An aspartate on one helix of the target sits between two arginines of the starting nanobody and forms a salt bridge with each. Beside it lie a hydrophobic patch and the edge of a strand. The target is RelE, an addiction module toxin from Planctomycetota.

Target sequence: MAYRVEIDRQALKVMAGLPNKIQRQIAERIDSLADDPFPPDAEQIKGQVDIRRIRSGDYRIAYTIRKNILCVLVLRIGDRKDFYRYFDR

Starting nanobody: DVQLQASGGGSVQAGGSLRLSCVASQNILSILLMGWYRQVPGSQRERVALIIAGGTKYAGSVEGRFTISRDNAKNSIYLQMNNLKPEDSAVYYCRALRSGDYWGQGTQVTVSS

Predicted starting complex, target first:
């Protein structure tokens, strides 16, 4: 069963500022979540029960899964240096 | 919201060609991922051809036979399908992903041997 993907506007804005190759790599990871939102490298973010993250090179992609409507919502995209600052607040 | 209108399907003999078109209701310059998927009744939709951030990606079963392209001025993407095979028969859907995930209504392709 395939999931629909939604991307938060701020995450999409961060993505648009990246080099094309990096955008493609991240977009391919996001698209793969539609097939399987539980890849082996997905980890729960500390203190955030319903939020997972995956990697694309130096970048991290945070997302949540709404199983009842088969939707993956991408919440945040950032490099590893800045990514966890969002969730430390 | 983006609305997508797919067209260009039809019936052809094996070895033939078809060109699918998908027209978007809005400018497509900012779309992250767009492309074509296909579905046979009783199966999941499969990826056929995608444009992602200036690059293209094809399913192995269609590589070398199908070509995806875009025309930003017409807010359109196309799928040129050459050397068609009976296993290419399906409903073809176009898709655009931005903040939301948008699908066209589909266009039937039927390839007879």

All complexes here are models, and the binding outcomes drawn from them are predictions, not measurements. Residues are numbered sequentially along each chain, not by an antibody scheme.

The aspartate is target D31, and its partners are binder R47 and R95. The nanobody's CDR1 and CDR2 loops rest on the target's helices, while CDR3 runs along the strand from target R4 to I7. Each step makes replacements in the binder and is compared with the reference, the best design so far.

## Step 1: D101G

In CDR3, D101 hydrogen bonds through its backbone to target R4 and through its side chain to the backbone of target V5. With glycine here, the design is far inferior by the score, and no reliable pose emerges. Glycine removes the side-chain bond and adds flexibility, which may loosen the loop's hold on the strand.

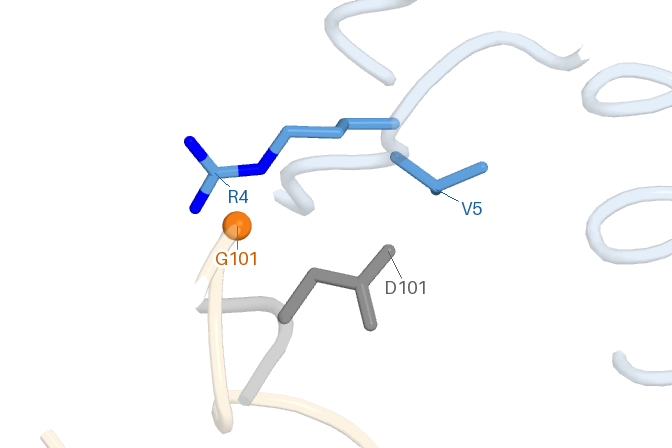
D101G near target R4 and V5, with the variant laid onto the earlier pose, the old side chain gray, the new one orange and target residues blue. The close-ups each come from a single predicted structure, whose polar contacts are dashed; some don't hold up in repeat predictions, and the text doesn't count them.

## Step 2: S99Y

Tyrosine replaces S99, a CDR3 residue that makes a backbone-to-backbone hydrogen bond with target I7. By the score, the variant is inferior, and its placement on the target is uncertain. The bond needs no particular side chain, but a bulky ring may keep the two backbones from lining up.

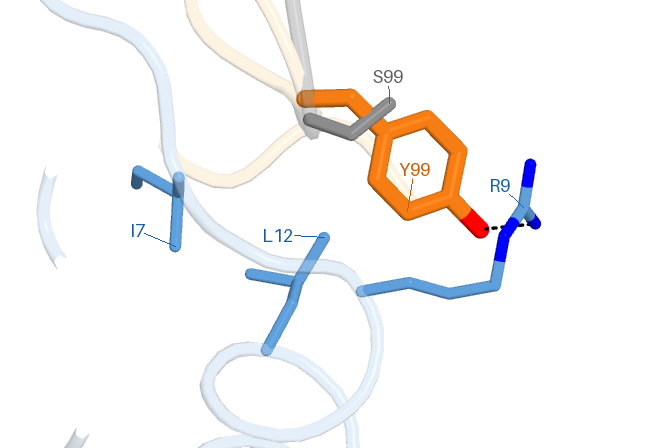
S99Y with target I7, R9 and L12.

## Step 3: T56D

T56 in CDR2 has no consistent contact with the target. The aspartate variant proves far inferior by the score and cannot be placed with confidence. No lost contact explains this, though a change in the loop's shape or charge might.

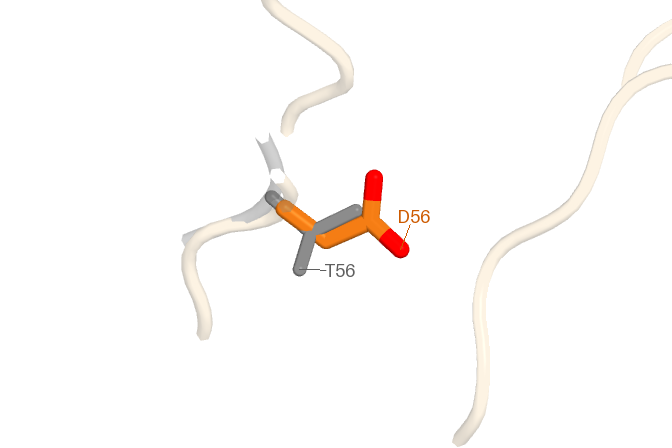
T56D laid onto the earlier pose, with no target residue close enough to draw.

## Step 4: R98S

R98 in CDR3 only grazes target I7 and L12. Serine is superior by the score, so R98S enters the reference. The new residue brushes the same pair, while over in CDR2, binder K57 gains a salt bridge with target E28. Removing a long, charged side chain from beside hydrophobic residues may let the nanobody settle more favorably.

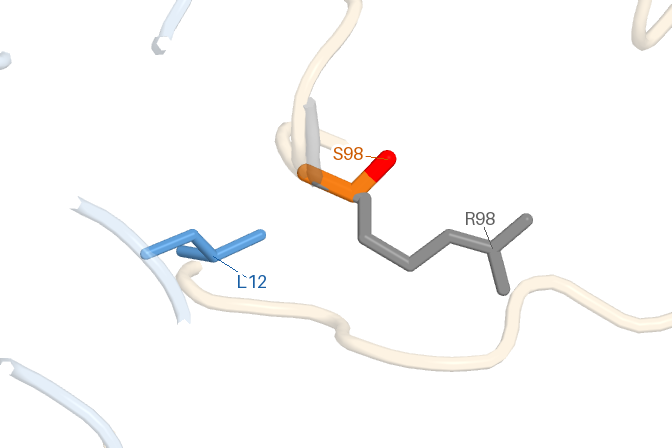
R98S beside target L12.

## Step 5: L33D

This replacement puts an aspartate in CDR1 where L33 packs against target D31. The result is far inferior by the score, with no dependable pose. A likely cause is that it trades nonpolar packing for a negative charge right beside the target's own carboxylate.

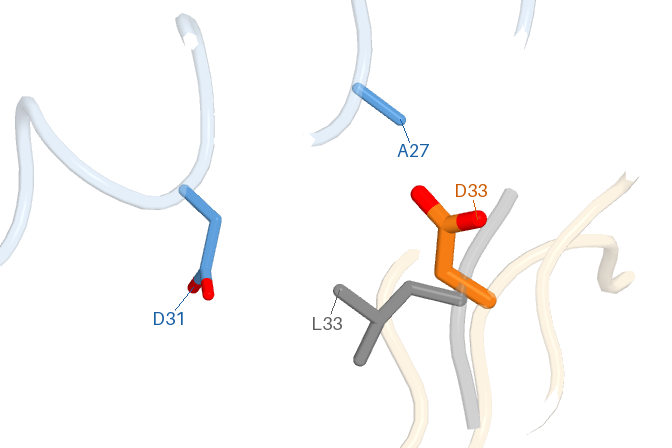
L33D laid onto the earlier pose, near target A27 and D31.

## Step 6: G55W

G55 in CDR2 lies in faint contact with target R24. Tryptophan leaves the design far inferior by the score, even though its ring packs on R24. The loop may need glycine's small size or backbone freedom more than it needs an added contact.

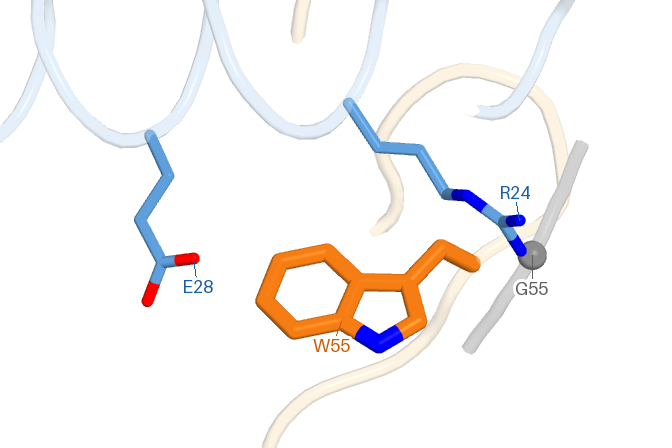
G55W with target R24 and E28.

## Step 7: L32F

L32 in CDR1 rests on the hydrophobic patch, against target L12, M15 and A27. By the score, phenylalanine is inferior. It keeps those contacts and reaches target I7, but binder L97 loses its own packing on I7. The ring seems to crowd a neighbor out of the patch.

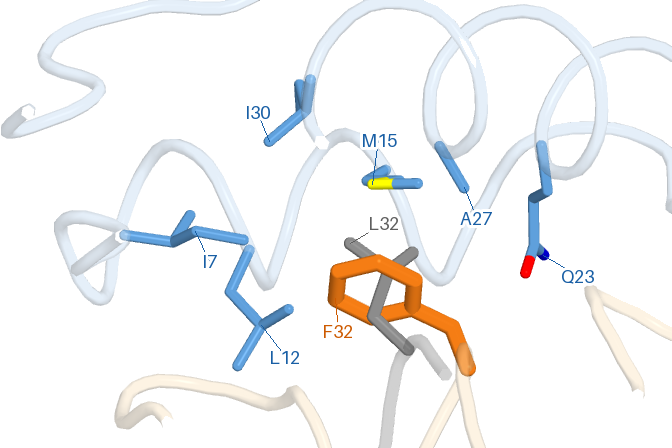
L32F among target I7, L12, M15, Q23, A27 and I30.

## Step 8: S30N, A53V and T56P

Neither S30 in CDR1 nor T56 in CDR2 holds a lasting target contact. A53 in CDR2 packs on target Q23, and its backbone hydrogen bonds to target R24. Together the three replacements are superior by the score, and all pass into the reference.

N30 packs on target L12. V53 keeps the hydrogen bond and spreads across target N20, Q23 and R24, which P56 also just reaches. Elsewhere, binder L32 gains packing on target I30, and the backbone of binder G55 bonds to R24. A closer fit along the helix is a plausible reason, but no single replacement can take the credit.

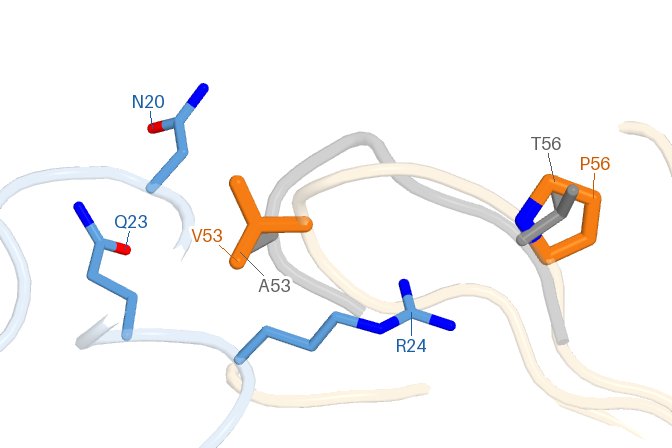
A53V and T56P with target N20, Q23 and R24.

## Step 9: S98L

Leucine takes the place of S98, which lightly contacts target I7 and L12. The variant is inferior by the score. Despite its hydrophobic neighbors, leucine makes only the same marginal contacts. Since serine outranks both arginine and leucine, the position may simply suit a small side chain.

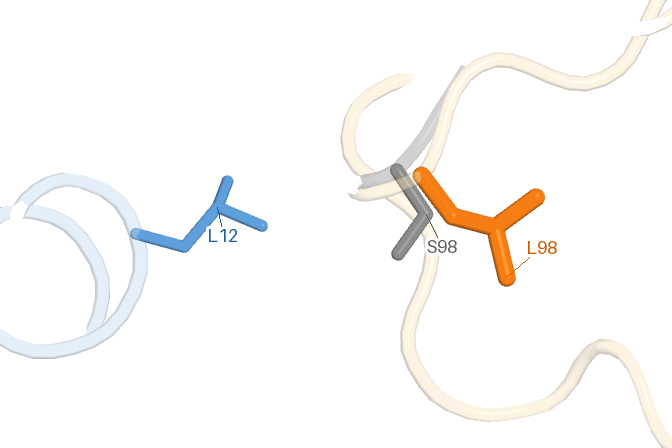
S98L beside target L12.

## Step 10: K57W

K57 in CDR2 forms the salt bridge with target E28. A tryptophan here is inferior by the score. It only skims target R24, and although framework residue Y37 gains a hydrogen bond to target D31, that apparently does not make up for the lost charge pair.

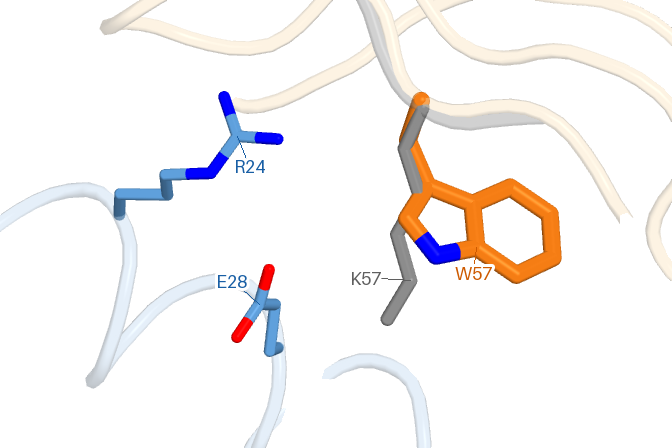
K57W with target R24 and E28.

## Step 11: L32F

Phenylalanine is tried at position 32 in the current reference, where L32 packs on target M15, A27 and I30. This time the design is far inferior by the score. F32 contacts target I7, L12, M15 and A27, but not I30. Both tests suggest that a broad, rigid ring fits this patch less well than an aliphatic side chain.

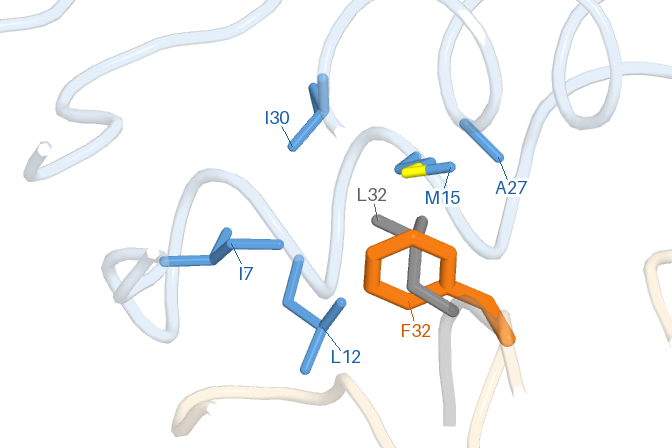
L32F with target I7, L12, M15, A27 and I30.

## Step 12: P56A

P56 has only a glancing contact with target R24. By the score, alanine is the inferior residue. Its contact is equally faint, so the interface does not explain the difference. Proline may help by restricting CDR2 to a useful shape.

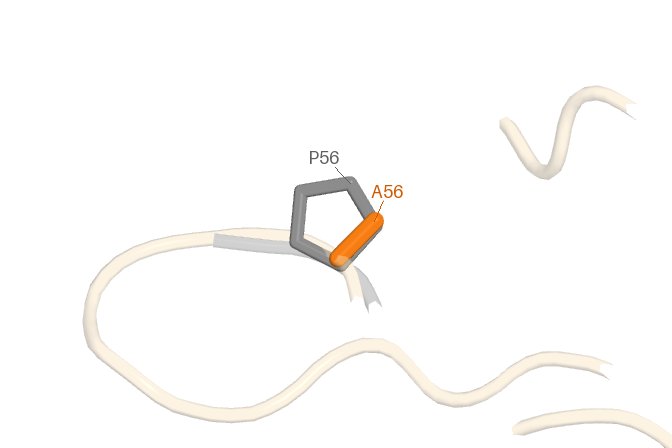
P56A, with no target residue near enough to draw.

## Step 13: I52T, V53T and K57S

All three replacements fall in CDR2. I52 packs on target R24, V53 covers target N20, Q23 and R24 with a backbone bond to the last, and K57 pairs with target E28. The combination is far inferior by the score and yields no trustworthy pose. Making two packing residues more polar while removing a salt bridge probably costs the loop its grip, though the effects cannot be separated.

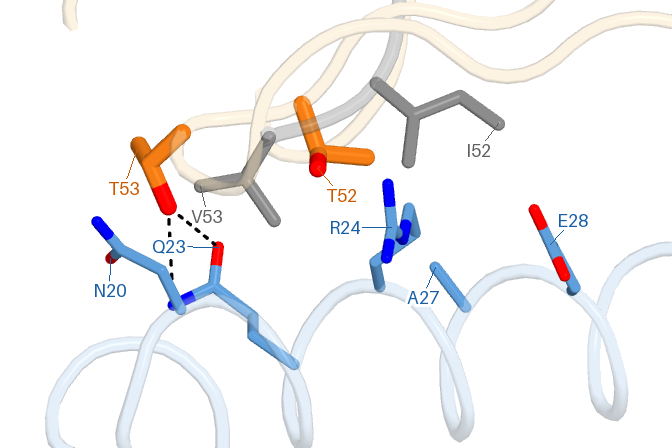
I52T and V53T with target N20, Q23, R24, A27 and E28.

## Step 14: L32I

Isoleucine replaces L32, which sits against target M15, A27 and I30. The design is superior by the score and becomes the reference. I32 keeps all three contacts and adds target I7. With leucine's volume but a different branch point, it appears to span helix and strand without the bulk of phenylalanine.

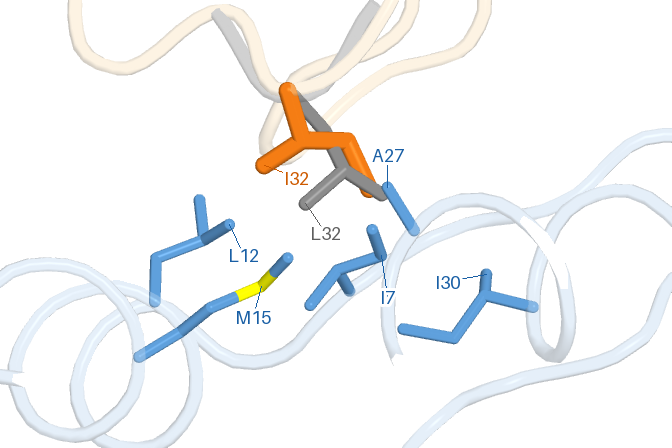
L32I with target I7, L12, M15, A27 and I30.

## Step 15: G55W, K57E and R95K

In CDR2, the G55 backbone bonds to target R24 and K57 pairs with target E28, while R95 in CDR3 pairs with target D31. Replacing all three gives a design far inferior by the score, with no settled pose. G55W is already unfavorable alone, and E57 would be expected to repel E28. The effect of the conservative R95K cannot be read from this step.

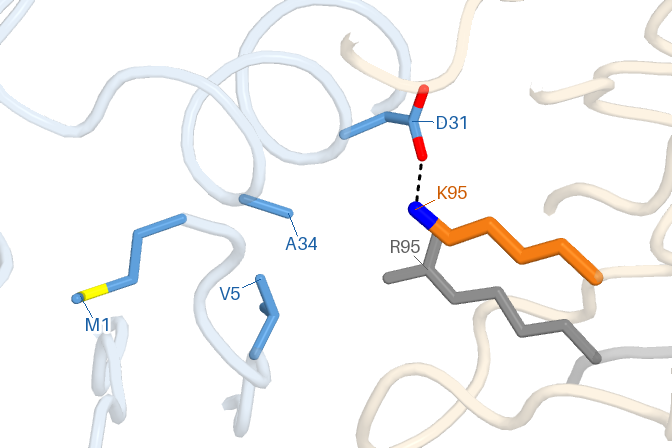
R95K with target M1, V5, D31 and A34.

## Step 16: V53L, G55D and D101S

V53 packs on target N20, Q23 and R24, and both it and G55 offer backbone hydrogen bonds to R24. D101 bonds to target R4 and V5 and packs on V5. By the score, this set is far inferior.

L53 and D55 both pack on R24, but the two backbone bonds and the N20 contact disappear. S101 holds on to V5, adding a backbone-to-backbone bond, but lets go of R4. Binder R47 gains bonds to target E28 and binder L97 reaches target I30, while binder I32 loses target I7 and A27 and binder Y37 loses its packing on target M1. Such scattered changes suggest that the whole nanobody shifts to a poorer fit.

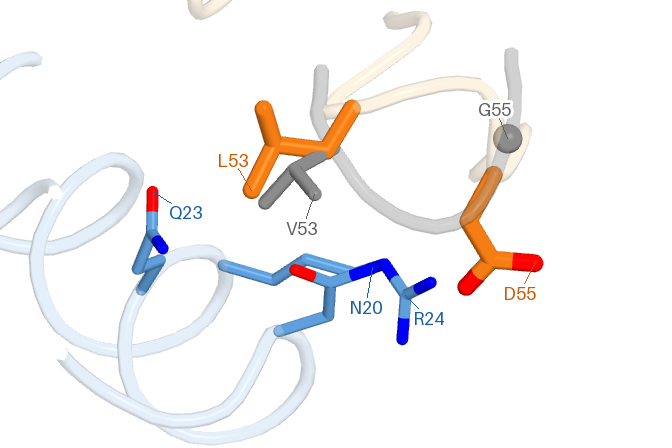
V53L and G55D with target N20, Q23 and R24.

## Step 17: G54D, S98Q and S99A

G54 in CDR2 grazes target R24, S98 grazes target I7 and L12, and S99 bonds backbone to backbone with I7. The variant comes out far inferior by the score. Q98 and A99 keep the old contacts, D54 just brushes target N20, and a backbone bond to R24 moves from binder V53 to I52. CDR2 may be distorted, or glutamine too large, but the contacts identify no single cause.

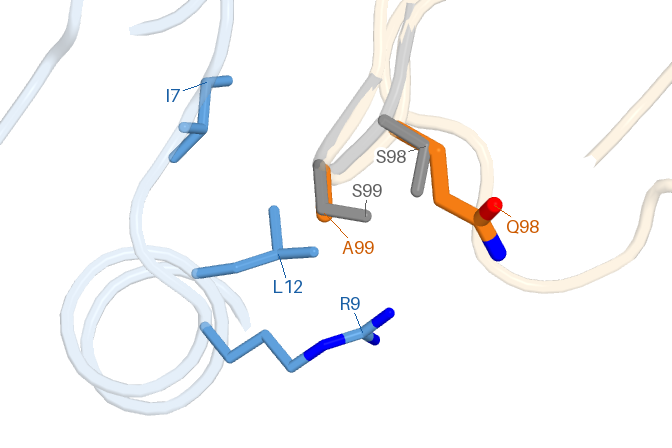
S98Q and S99A with target I7, R9 and L12.

## The resulting design

The best design is the reference from step 14, carrying S30N, L32I, A53V, T56P and R98S. It is far superior to the start by the score, and its interface is predicted with confidence.

Final nanobody: DVQLQASGGGSVQAGGSLRLSCVASQNILNIILMGWYRQVPGSQRERVALIIVGGPKYAGSVEGRFTISRDNAKNSIYLQMNNLKPEDSAVYYCRALSSGDYWGQGTQVTVSS

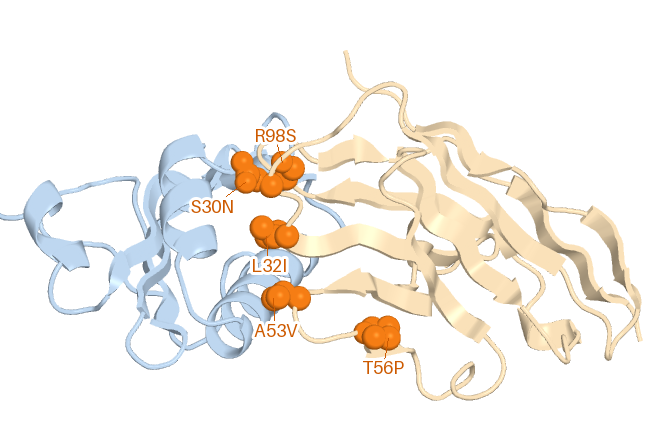
The final complex, with the target pale blue, the binder pale orange and side chains that differ from the start as orange spheres.

## What this target wants

The predictions favor positive charge facing the target's acidic residues: binder R47 at D31 and D35, R95 at D31, and K57 at E28. On the hydrophobic patch they favor aliphatic packing, with isoleucine preferred at binder position 32 and L97 lying on target V5 and I7.

Around target R24, the favored CDR2 has nonpolar I52 and V53, glycines at 54 and 55, and proline at 56, although the evidence for 52 to 54 comes only from combined replacements. Along the target's strand, the models favor small residues at binder positions 98 and 99, with D101 bonding to target R4 and V5.

They disfavor aromatic rings at binder positions 32, 55, 57 and 99, aspartate at 33 or 56, and glycine at 101. Extra contacts from a bulky ring do not improve predicted binding in any variant tried.